The target is the ascorbate-specific PTS system EIIA component from Erysipelothrix sp.

Target sequence: MLLEKIIDGGLYQFIDTEVTSWEEAIKISCEPLVREGIVDETYAQQLIDQVNEHGPYIVLLPNLAMPHTSQNAQGVTDTAIAFTRFKKPVSFTPGDETKDAQVFFTLAAANETKHLENMAGLFEMLSEEDTLSQVMEAQNLGDLQNIVATLKKHLI

Starting minibinder sequence: MKLIIKLLKKIIKRIKKLLKKISSSKSNKKRKKRALAFFAHFLPYLRDFLRKDIEENDDDDDDDEDIEEYEKLFDEFDDAEDELKEILYQ

Computed backbone of the complex, before any changes:
């Protein structure tokens, strides 16, 4: 199950410091993936470049972003999703709060098939019961662990 | 093609489950509206990825039954998406 893999792989972080820009937020959100060798150091800049080119397409809801490449990313050697929660919402478009995000699901996929599986897996998880609300409100590892426990109970 | 059909079936099952819960809902209005908005935005994006992947990777070995099932599943996806949007924009 996706959230359990994130926890077990150490692909989560709760950021206690202020982040001054969305570019820095994307770099920070990629750090667990870089640390685990899933992506190289160029990945965050590739994401930043795509946001600069296409606008903040990665902000799916007020308060939730899903950084991902729309096409062939370079320097991706494995497939995973990382979770990051920032202390305060990060602004992608000054003056437009609908493009603010505090929770990031940062996606890396070795190929398009794995990318589709990541997207479908994220959809399935967030559509279960109250999981979207619980994820948006999670403040620590214990909260993430409680969500996993709840999800496992429903799979039985 | 087989992978896409499998993913489509899983997604459609999940959408139908979501629609059933919304129809009988006693849940918090704010959570319900947030979920509806998320899925109304996410589903077209996911559908477009799935459809594009099939068009670019079409295989001569795909049989007529798989093609018919794939087309039916996308029709079901579109119907479920329309129902979700109708509820959201009431």
């Amino acid at each position: 199950m996706l959230l359990e893999k994130i926890i077990d792989g150490g692909l989560y972080q709760f950021i206690d410091t202020e982040v001054t820009s969305w570019e820095e937020a994307i770099k920070i959100s990629c750090e667990p993936l870089v640390r685990e060798g899933i992506v190289d150091e160029t990945y965050a800049q590739q994401l930043i470049d795509q946001v600069n080119e296409h606008g903040p397409y990665i902000v799916l809801l007020p308060n939730l972003a899903m950084p991902h490449t729309s096409q062939n990313a370079q320097g991706v050697t494995d497939t995973a999703i990382a979770f990051t929660r920032f202390k305060k919402p990060v602004s992608f478009t000054p003056g437009d709060e609908t493009k603010d995000a505090q929770v990031f699901f940062t996606l890396a996929a070795a190929n398009e098939t794995k990318h589709l599986e990541n997207m479908a897996g994220l959809f399935e998880m967030l559509s279960e019961e109250d999981t979207l609300s619980q994820v948006m409100e999670a403040q620590n590892l214990g909260d993430l662990q409680n969500i996993v426990a709840t999800l496992k109970k429903h799979l039985i | 093609m087989k992978l896409i059909i499998k993913l489509l079936k899983k997604i459609i099952k999940r959408i139908k489950k979501l629609l059933k819960k919304i129809s009988s809902s006693k849940s918090n209005k704010k959570r319900k509206k947030r979920a509806l908005a998320f899925f109304a935005h996410f589903l077209p994006y996911l559908r477009d990825f799935l459809r594009k992947d099939i068009e670019e990777n079409d295989d001569d070995d795909d049989d007529d039954e798989d093609i018919e099932e794939y087309e039916k599943l996308f029709d079901e996806f579109d119907d479920a998406e329309d129902e979700l949007k109708e509820i959201l924009y009431q």

All structures, gains and losses described here are computed estimates, not measurements.

## Round 1: L7W, R31H, H41F, Y45T

In the starting binder, our first parent, Leu7 touches target Leu116 and Glu117, Arg31 pairs with target Asp130, His41 meets target Leu60, and Tyr45 hydrogen-bonds to target His68. Is it improved by these edits?

Prediction: It appears not; binding worsens. No reliable pose emerges, though threonine is probably too short to reach target His68. The parent stays.

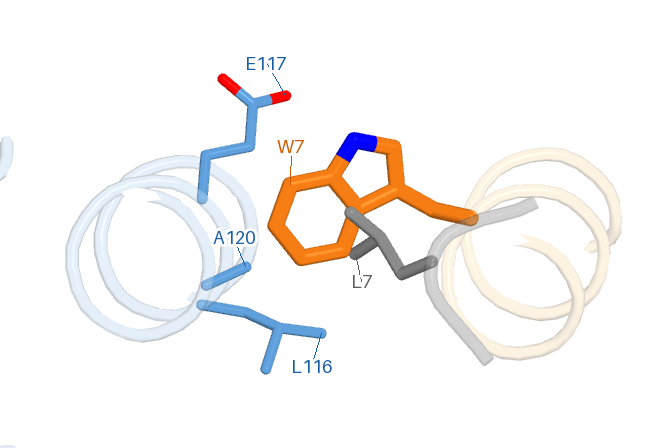
L7W beside target Leu116, Glu117 and Ala120, with the old side chain gray, the new one orange and target residues blue. Throughout, dashed lines are the polar contacts of just the one model drawn; the description keeps to bonds found in a majority of the models.

## Round 2: I4M, F39W, F42W, F49W

Binder Ile4 has no steady contact, Phe39 and Phe42 touch target Phe123, and Phe49 touches target His115 and Leu116. Do these edits improve binding, or are they a liability?

Prediction: They are a liability and are dropped. The binder's placement becomes uncertain; three bulky tryptophans may crowd the interface.

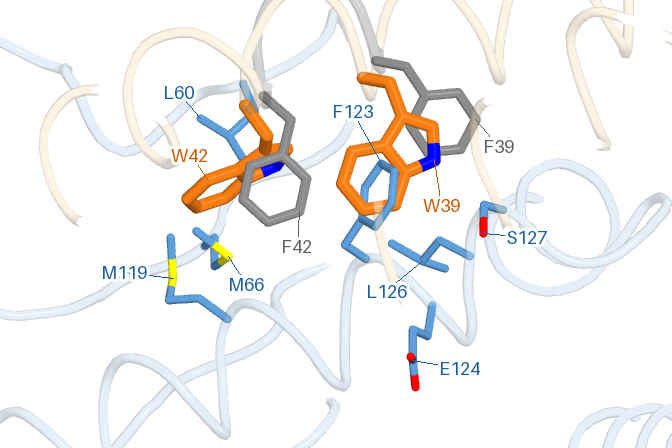
F42W and F39W, overlaid on the parent's pose, near target Met119 and Phe123.

## Round 3: L3E, A35I, F39E, K52R

Binder Leu3 touches target Thr113, Ala35 grazes target Leu132, Phe39 lies against target Phe123 and Ser127, and Lys52 has no steady partner. Keep or toss these edits?

Prediction: Keep; binding improves greatly, and this becomes the parent. Binder Glu3 still touches target Thr113, despite the like charge of target Glu117 nearby. Binder Ile35 and Glu39 make no steady contact, and Arg52 brushes target Ser70.

Elsewhere, binder Arg34 gains a hydrogen bond to the backbone of target Glu129, Ala37 meets target Pro62, and Phe38 reaches target Ser127, while Arg31 loses its salt bridge. The second helix may settle better, but no single edit can take the credit.

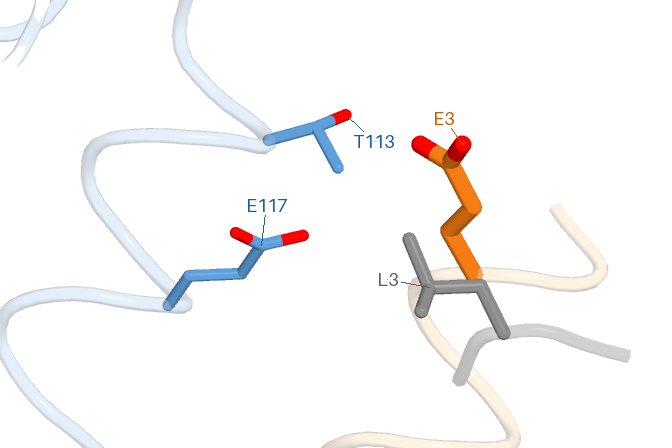
L3E beside target Thr113 and Glu117.

## Round 4: N28S, H41K, Y45F, N57L

Neither binder asparagine has a steady contact. Binder His41 and Tyr45 touch target Leu60, and the tyrosine hydrogen-bonds to target His68. Should these edits enhance or reduce affinity?

Prediction: They are expected to reduce it sharply, so the parent stays. No dependable pose is found. Losing the tyrosine hydroxyl may contribute, as may replacing the histidine ring.

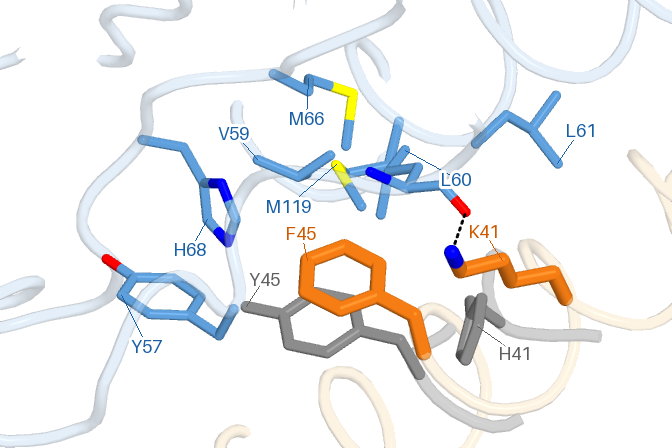
Y45F and H41K near target Leu60, His68 and Met119.

## Round 5: F38L

Binder Phe38 nestles among target Leu61, Phe123, Leu126, Ser127 and Leu132. Does F38L give the target a stronger partner than the parent?

Prediction: No, a much weaker one, which is discarded. The binder shifts, with Leu38 touching target Leu60 and Leu126, while Lys21 and Arg34 lose their bonds to target Glu129. Leucine is hydrophobic too, but seems a poor substitute for the broad ring.

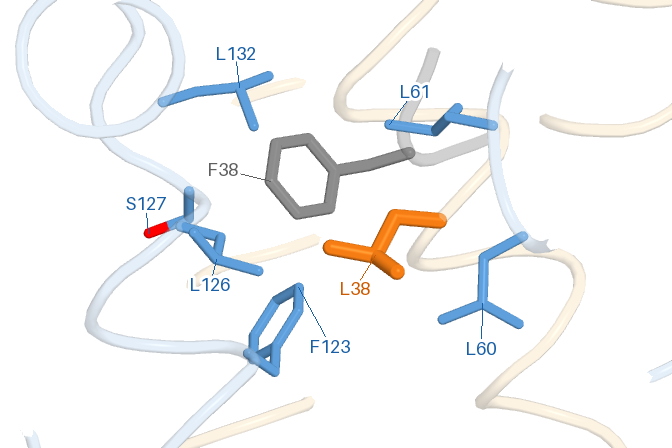
F38L among target Leu60, Leu61, Phe123 and Leu126.

## Round 6: R34Q

Binder Arg34 rests against target Glu129 and hydrogen-bonds to its backbone. Would R34Q disrupt binding?

Prediction: Yes, severely, and arginine stays. The variant cannot be placed reliably. A long, positive side chain probably suits this acidic loop better than a shorter, neutral one.

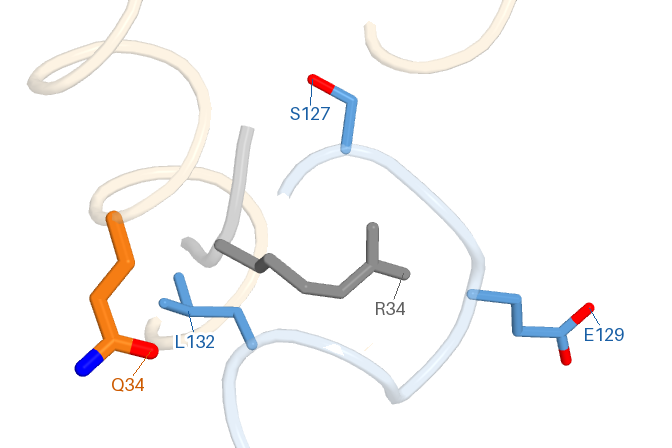
R34Q near target Ser127, Glu129 and Leu132.

## Round 7: R14L, I15M, K21R, F42L

Binder Arg14 and Lys21 pair with target Glu128 and Glu129, respectively. Binder Ile15 touches target Phe123, as does Phe42, which also meets target Leu61, Met66 and Met119. Is the parent improved by these edits?

Prediction: It appears not; binding worsens greatly, and the parent stays. With no trustworthy pose, the lost charge and lost ring are only suspects.

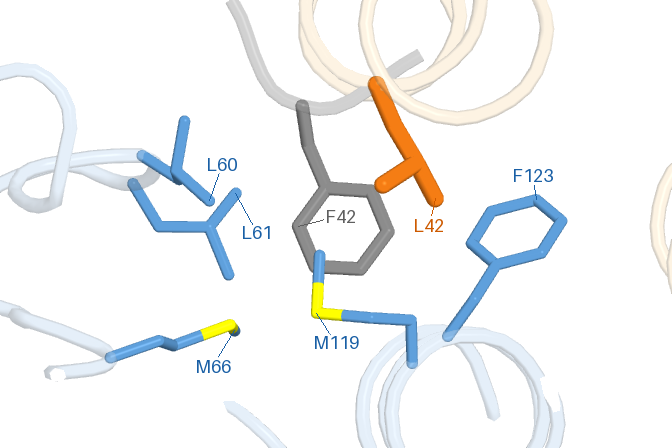
F42L, overlaid on the parent's pose, near target Met66, Met119 and Phe123.

## Round 8: I4M

Binder Ile4 only grazes target Leu116. Does I4M alone improve binding, or is it a liability?

Prediction: It improves binding and joins the parent. Binder Met4 lies against target Thr113 and Leu116, probably because its longer, flexible chain reaches farther. Binder Ile11 also gains target Leu116, and Tyr45 trades contact with target Tyr57 for a hydrogen bond to target His115. This edit also belongs to the losing set in round 2, so a group's result need not hold for each member.

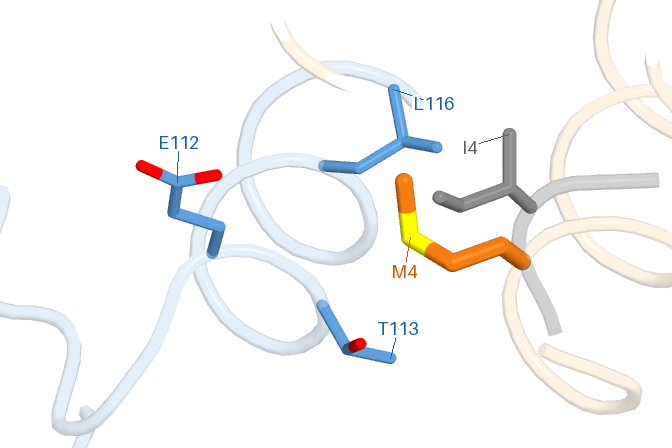
I4M beside target Glu112, Thr113 and Leu116.

## Round 9: R14D, R31K, F38M, D53Q

Binder Arg14 and Arg31 pair with target Glu128 and Glu129, Phe38 fills the patch around target Leu126, and Asp53 sits near target Glu112. Keep or toss these edits?

Prediction: Toss; binding worsens greatly. In a shifted pose, binder Asp14 faces the like charge of target Glu124, and Met38 touches only target Phe123. Binder Lys31 meets target Glu129 without a salt bridge, and Gln53 has no steady partner. Repulsion and thinner packing are plausible causes.

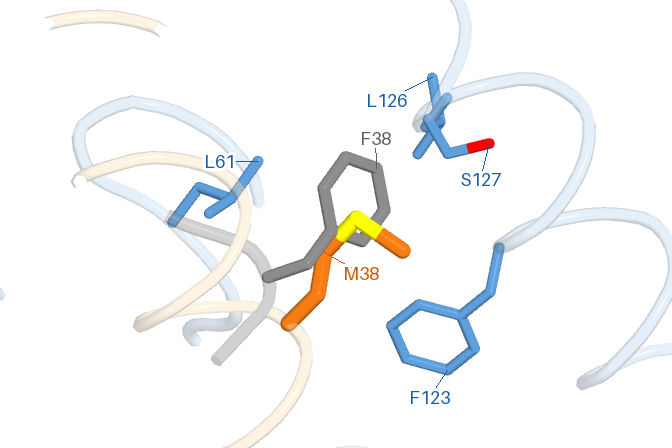
F38M among target Leu61, Phe123, Leu126 and Ser127.

## Round 10: E3Y, L7I, L18F, R52E

Binder Glu3 touches target Thr113, Leu7 meets target Leu116 and Glu117, Leu18 meets target Phe123 and Ser127, and Arg52 brushes target Ser70. Should these edits enhance or reduce affinity?

Prediction: A large reduction is expected, so none is kept. Binder Tyr3 gains a hydrogen bond to target Glu117, but Ile7 retains only target Leu116, and Phe18 and Glu52 lack steady contacts. The lost packing may outweigh the new bond.

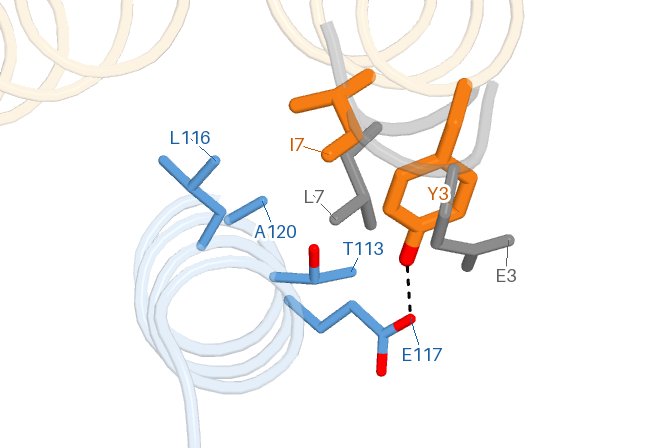
L7I and E3Y near target Thr113, Leu116 and Glu117.

## Round 11: M4T, L7Y, H41T, F49V

Binder Met4, Leu7 and Phe49 surround target Leu116, while His41 touches target Leu60. Do these edits give the target a stronger partner?

Prediction: No, a far weaker one; the parent stays. Binder Tyr7 adds target Ala120 and Thr41 keeps target Leu60, but Thr4 only skims target Leu116, and Val49 no longer reaches target Glu112. Three smaller side chains probably loosen the fit.

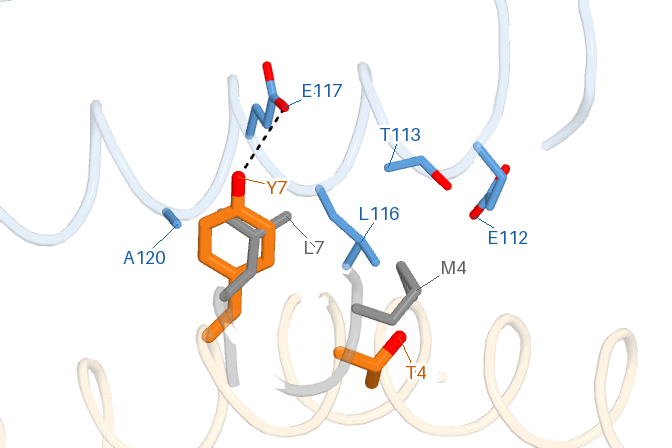
L7Y and M4T near target Thr113, Leu116 and Ala120.

## Round 12: R14I, K17N, L18F, L46G

Binder Arg14 bonds to target Ser127 and Glu128, and Leu18 touches target Phe123 and Ser127. Binder Lys17 grazes target Glu128, and Leu46 grazes target Leu116 and Met119. Would these edits disrupt binding?

Prediction: Yes, severely, so they are dropped. No clear pose emerges. Isoleucine cannot make arginine's polar bonds, and glycine may destabilize the second helix.

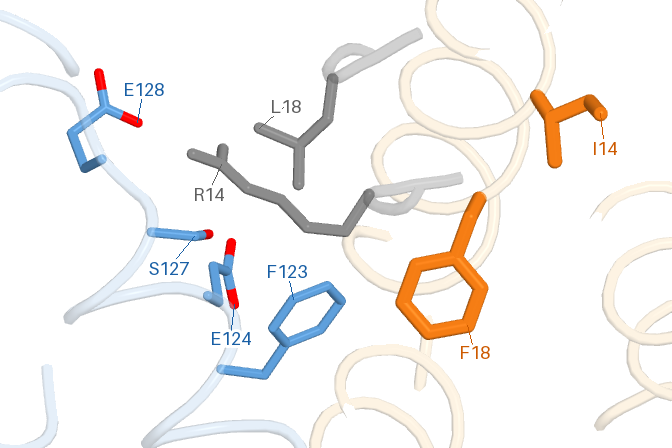
R14I and L18F, overlaid on the parent's pose, near target Phe123, Ser127 and Glu128.

## Round 13: F38L with Met4 present

In this parent, Phe38 touches target Leu61, Phe123, Leu126 and Ser127. Is the binder improved by F38L now?

Prediction: It appears not; binding again worsens greatly, and phenylalanine stays. Binder Leu38 finds several hydrophobic partners, including target Leu60 and Leu132, but the pose moves, and binder Ile11 and Arg14 leave target Phe123. The ring may help position the whole interface.

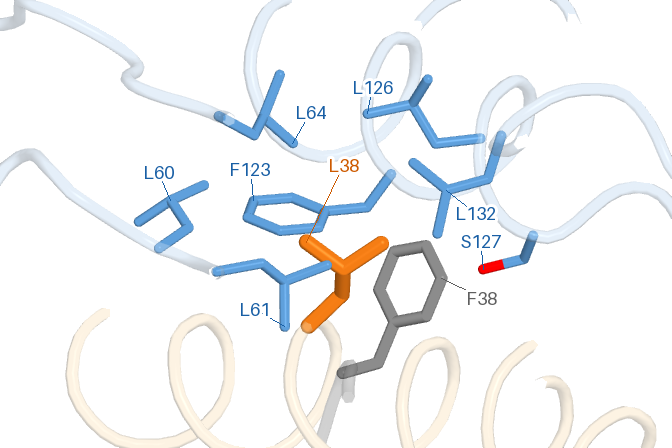
F38L among target Leu60, Leu61, Phe123, Leu126 and Leu132.

## Round 14: L7H, R34Y, A37I, R52M

Binder Leu7 touches target Leu116 and Glu117, Arg34 bonds to target Glu129, Ala37 meets target Pro62, and Arg52 skims target Ser70. Do these edits help binding, or are they a liability?

Prediction: They are a serious liability and are discarded. The pose is uncertain, but removing two positive charges may be costly against this acidic target.

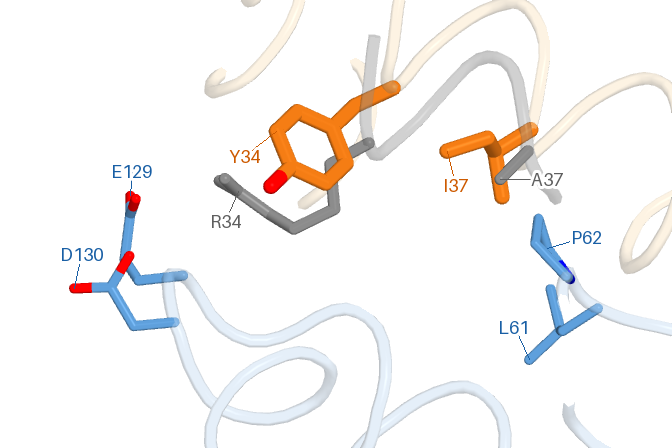
R34Y and A37I, overlaid on the parent's pose, near target Pro62 and Glu129.

## Round 15: H41K

Binder His41 leans on Leu60 in a target loop. Keep or toss H41K?

Prediction: Toss; binding worsens greatly. Binder Lys41 keeps that contact and adds a hydrogen bond to the backbone of target Leu60, so local contacts do not explain the result. The cost may lie farther away, where binder Leu18 loses target Phe123 and Ser127.

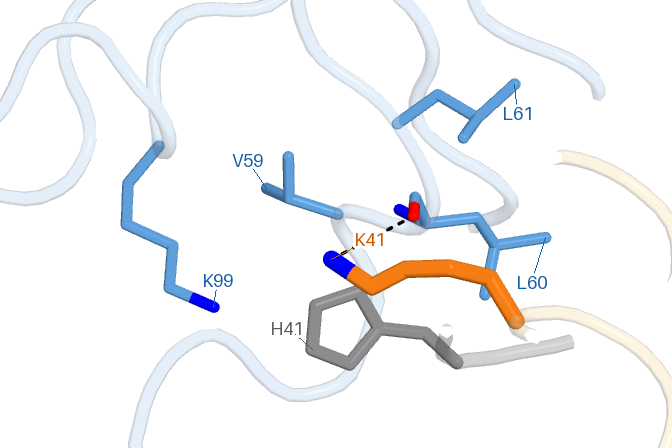
H41K near target Val59, Leu60, Leu61 and Lys99.

## Round 16: L18R

Binder Leu18 rests on target Phe123 and Ser127. Should L18R enhance or reduce affinity?

Prediction: A steep reduction is expected, and leucine stays. Binder Arg18 hydrogen-bonds to the backbone of target Ser127, but the pose changes, and binder Leu7 loses target Leu116 and Glu117. A charged group seems a poor replacement for nonpolar packing here.

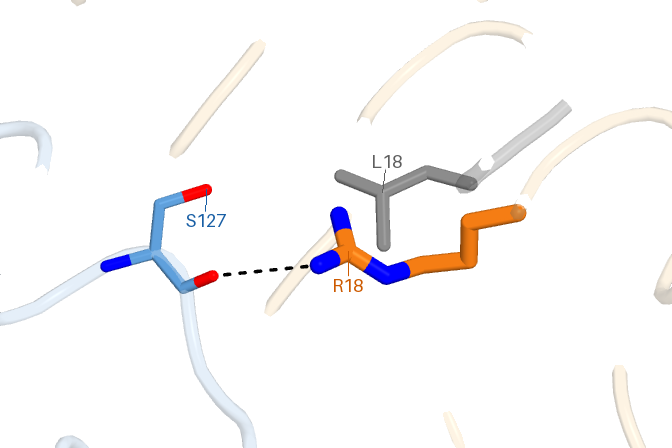
L18R near target Ser127, with the parent overlaid on the new pose.

## Round 17: M4H, A37L, H41Y, D53K

Binder Met4 touches target Thr113 and Leu116, Ala37 meets target Pro62, His41 meets target Leu60, and Asp53 lies near negative target Glu112. Do these edits make a stronger partner?

Prediction: No, a much weaker one; the parent stays. Binder His4 hydrogen-bonds to target Thr113, Leu37 and Tyr41 gather around target Leu60, and Lys53 pairs with target Glu112. Yet the binder moves, and its Lys21 and Arg34 lose bonds to target Glu129, which may outweigh those gains.

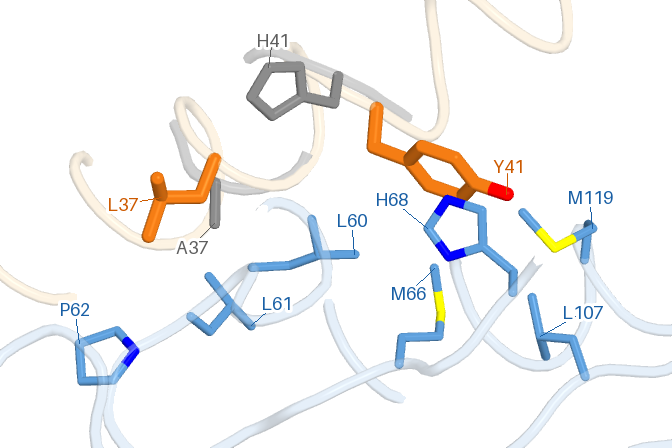
H41Y and A37L near target Leu60, Pro62 and His68, with the parent overlaid on the new pose.

## Round 18: R34Q with Met4 present

Binder Arg34 now holds target Glu129 through both a backbone hydrogen bond and a salt bridge. Would R34Q disrupt binding here?

Prediction: Yes, though the setback is smaller than in round 6, and arginine stays. Binder Gln34 preserves the hydrogen bond but loses the salt bridge and packing, suggesting that charge and length both matter.

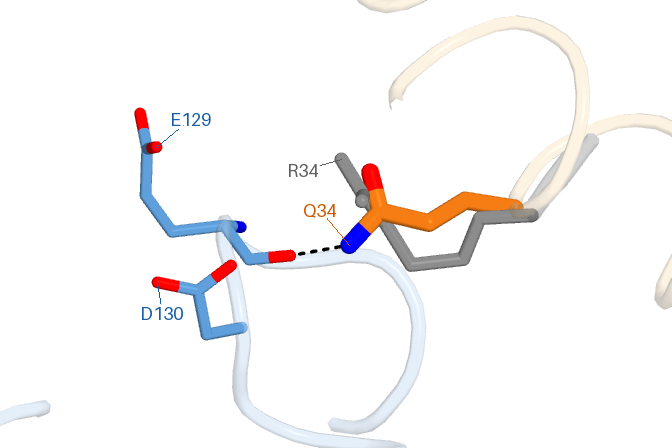
R34Q beside target Glu129 and Asp130.

## What this target wants

The best design comes from round 8. It carries L3E, I4M, A35I, F39E and K52R, and is predicted to bind far better than the start.

Final sequence: MKEMIKLLKKIIKRIKKLLKKISSSKSNKKRKKRILAFEAHFLPYLRDFLRRDIEENDDDDDDDEDIEEYEKLFDEFDDAEDELKEILYQ

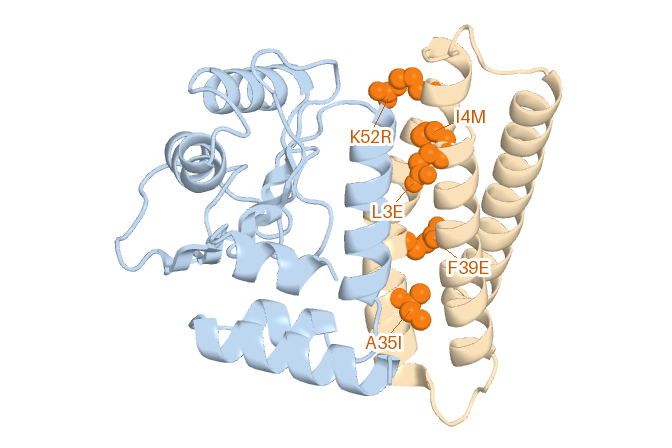
The final complex, with the target pale blue, the binder pale orange and side chains that differ from the start as orange spheres.

The predictions favor two binder helices that enclose target Phe123 with hydrophobic side chains: aliphatic Ile11, Ile15, Leu18 and Leu43, and aromatic Phe38 and Phe42. Single edits support Phe38 and Leu18 most directly. Around target Leu116, they favor a long, flexible Met4 on the binder, alongside Leu7 and Phe49.

At the edges, the preferred binder keeps His41 against target Leu60 and a Tyr45 that hydrogen-bonds to target His68 and His115. Its positive Lys10, Arg14, Lys21, Arg31 and Arg34 face target Glu124, Glu128 and Glu129, though of these only Arg34 is tested alone.

The predictions argue against shrinking binder Phe38, neutralizing Arg34, or placing long, positive side chains at positions 18 and 41. They also disfavor gaining a hydrogen bond or salt bridge at the expense of the established fit.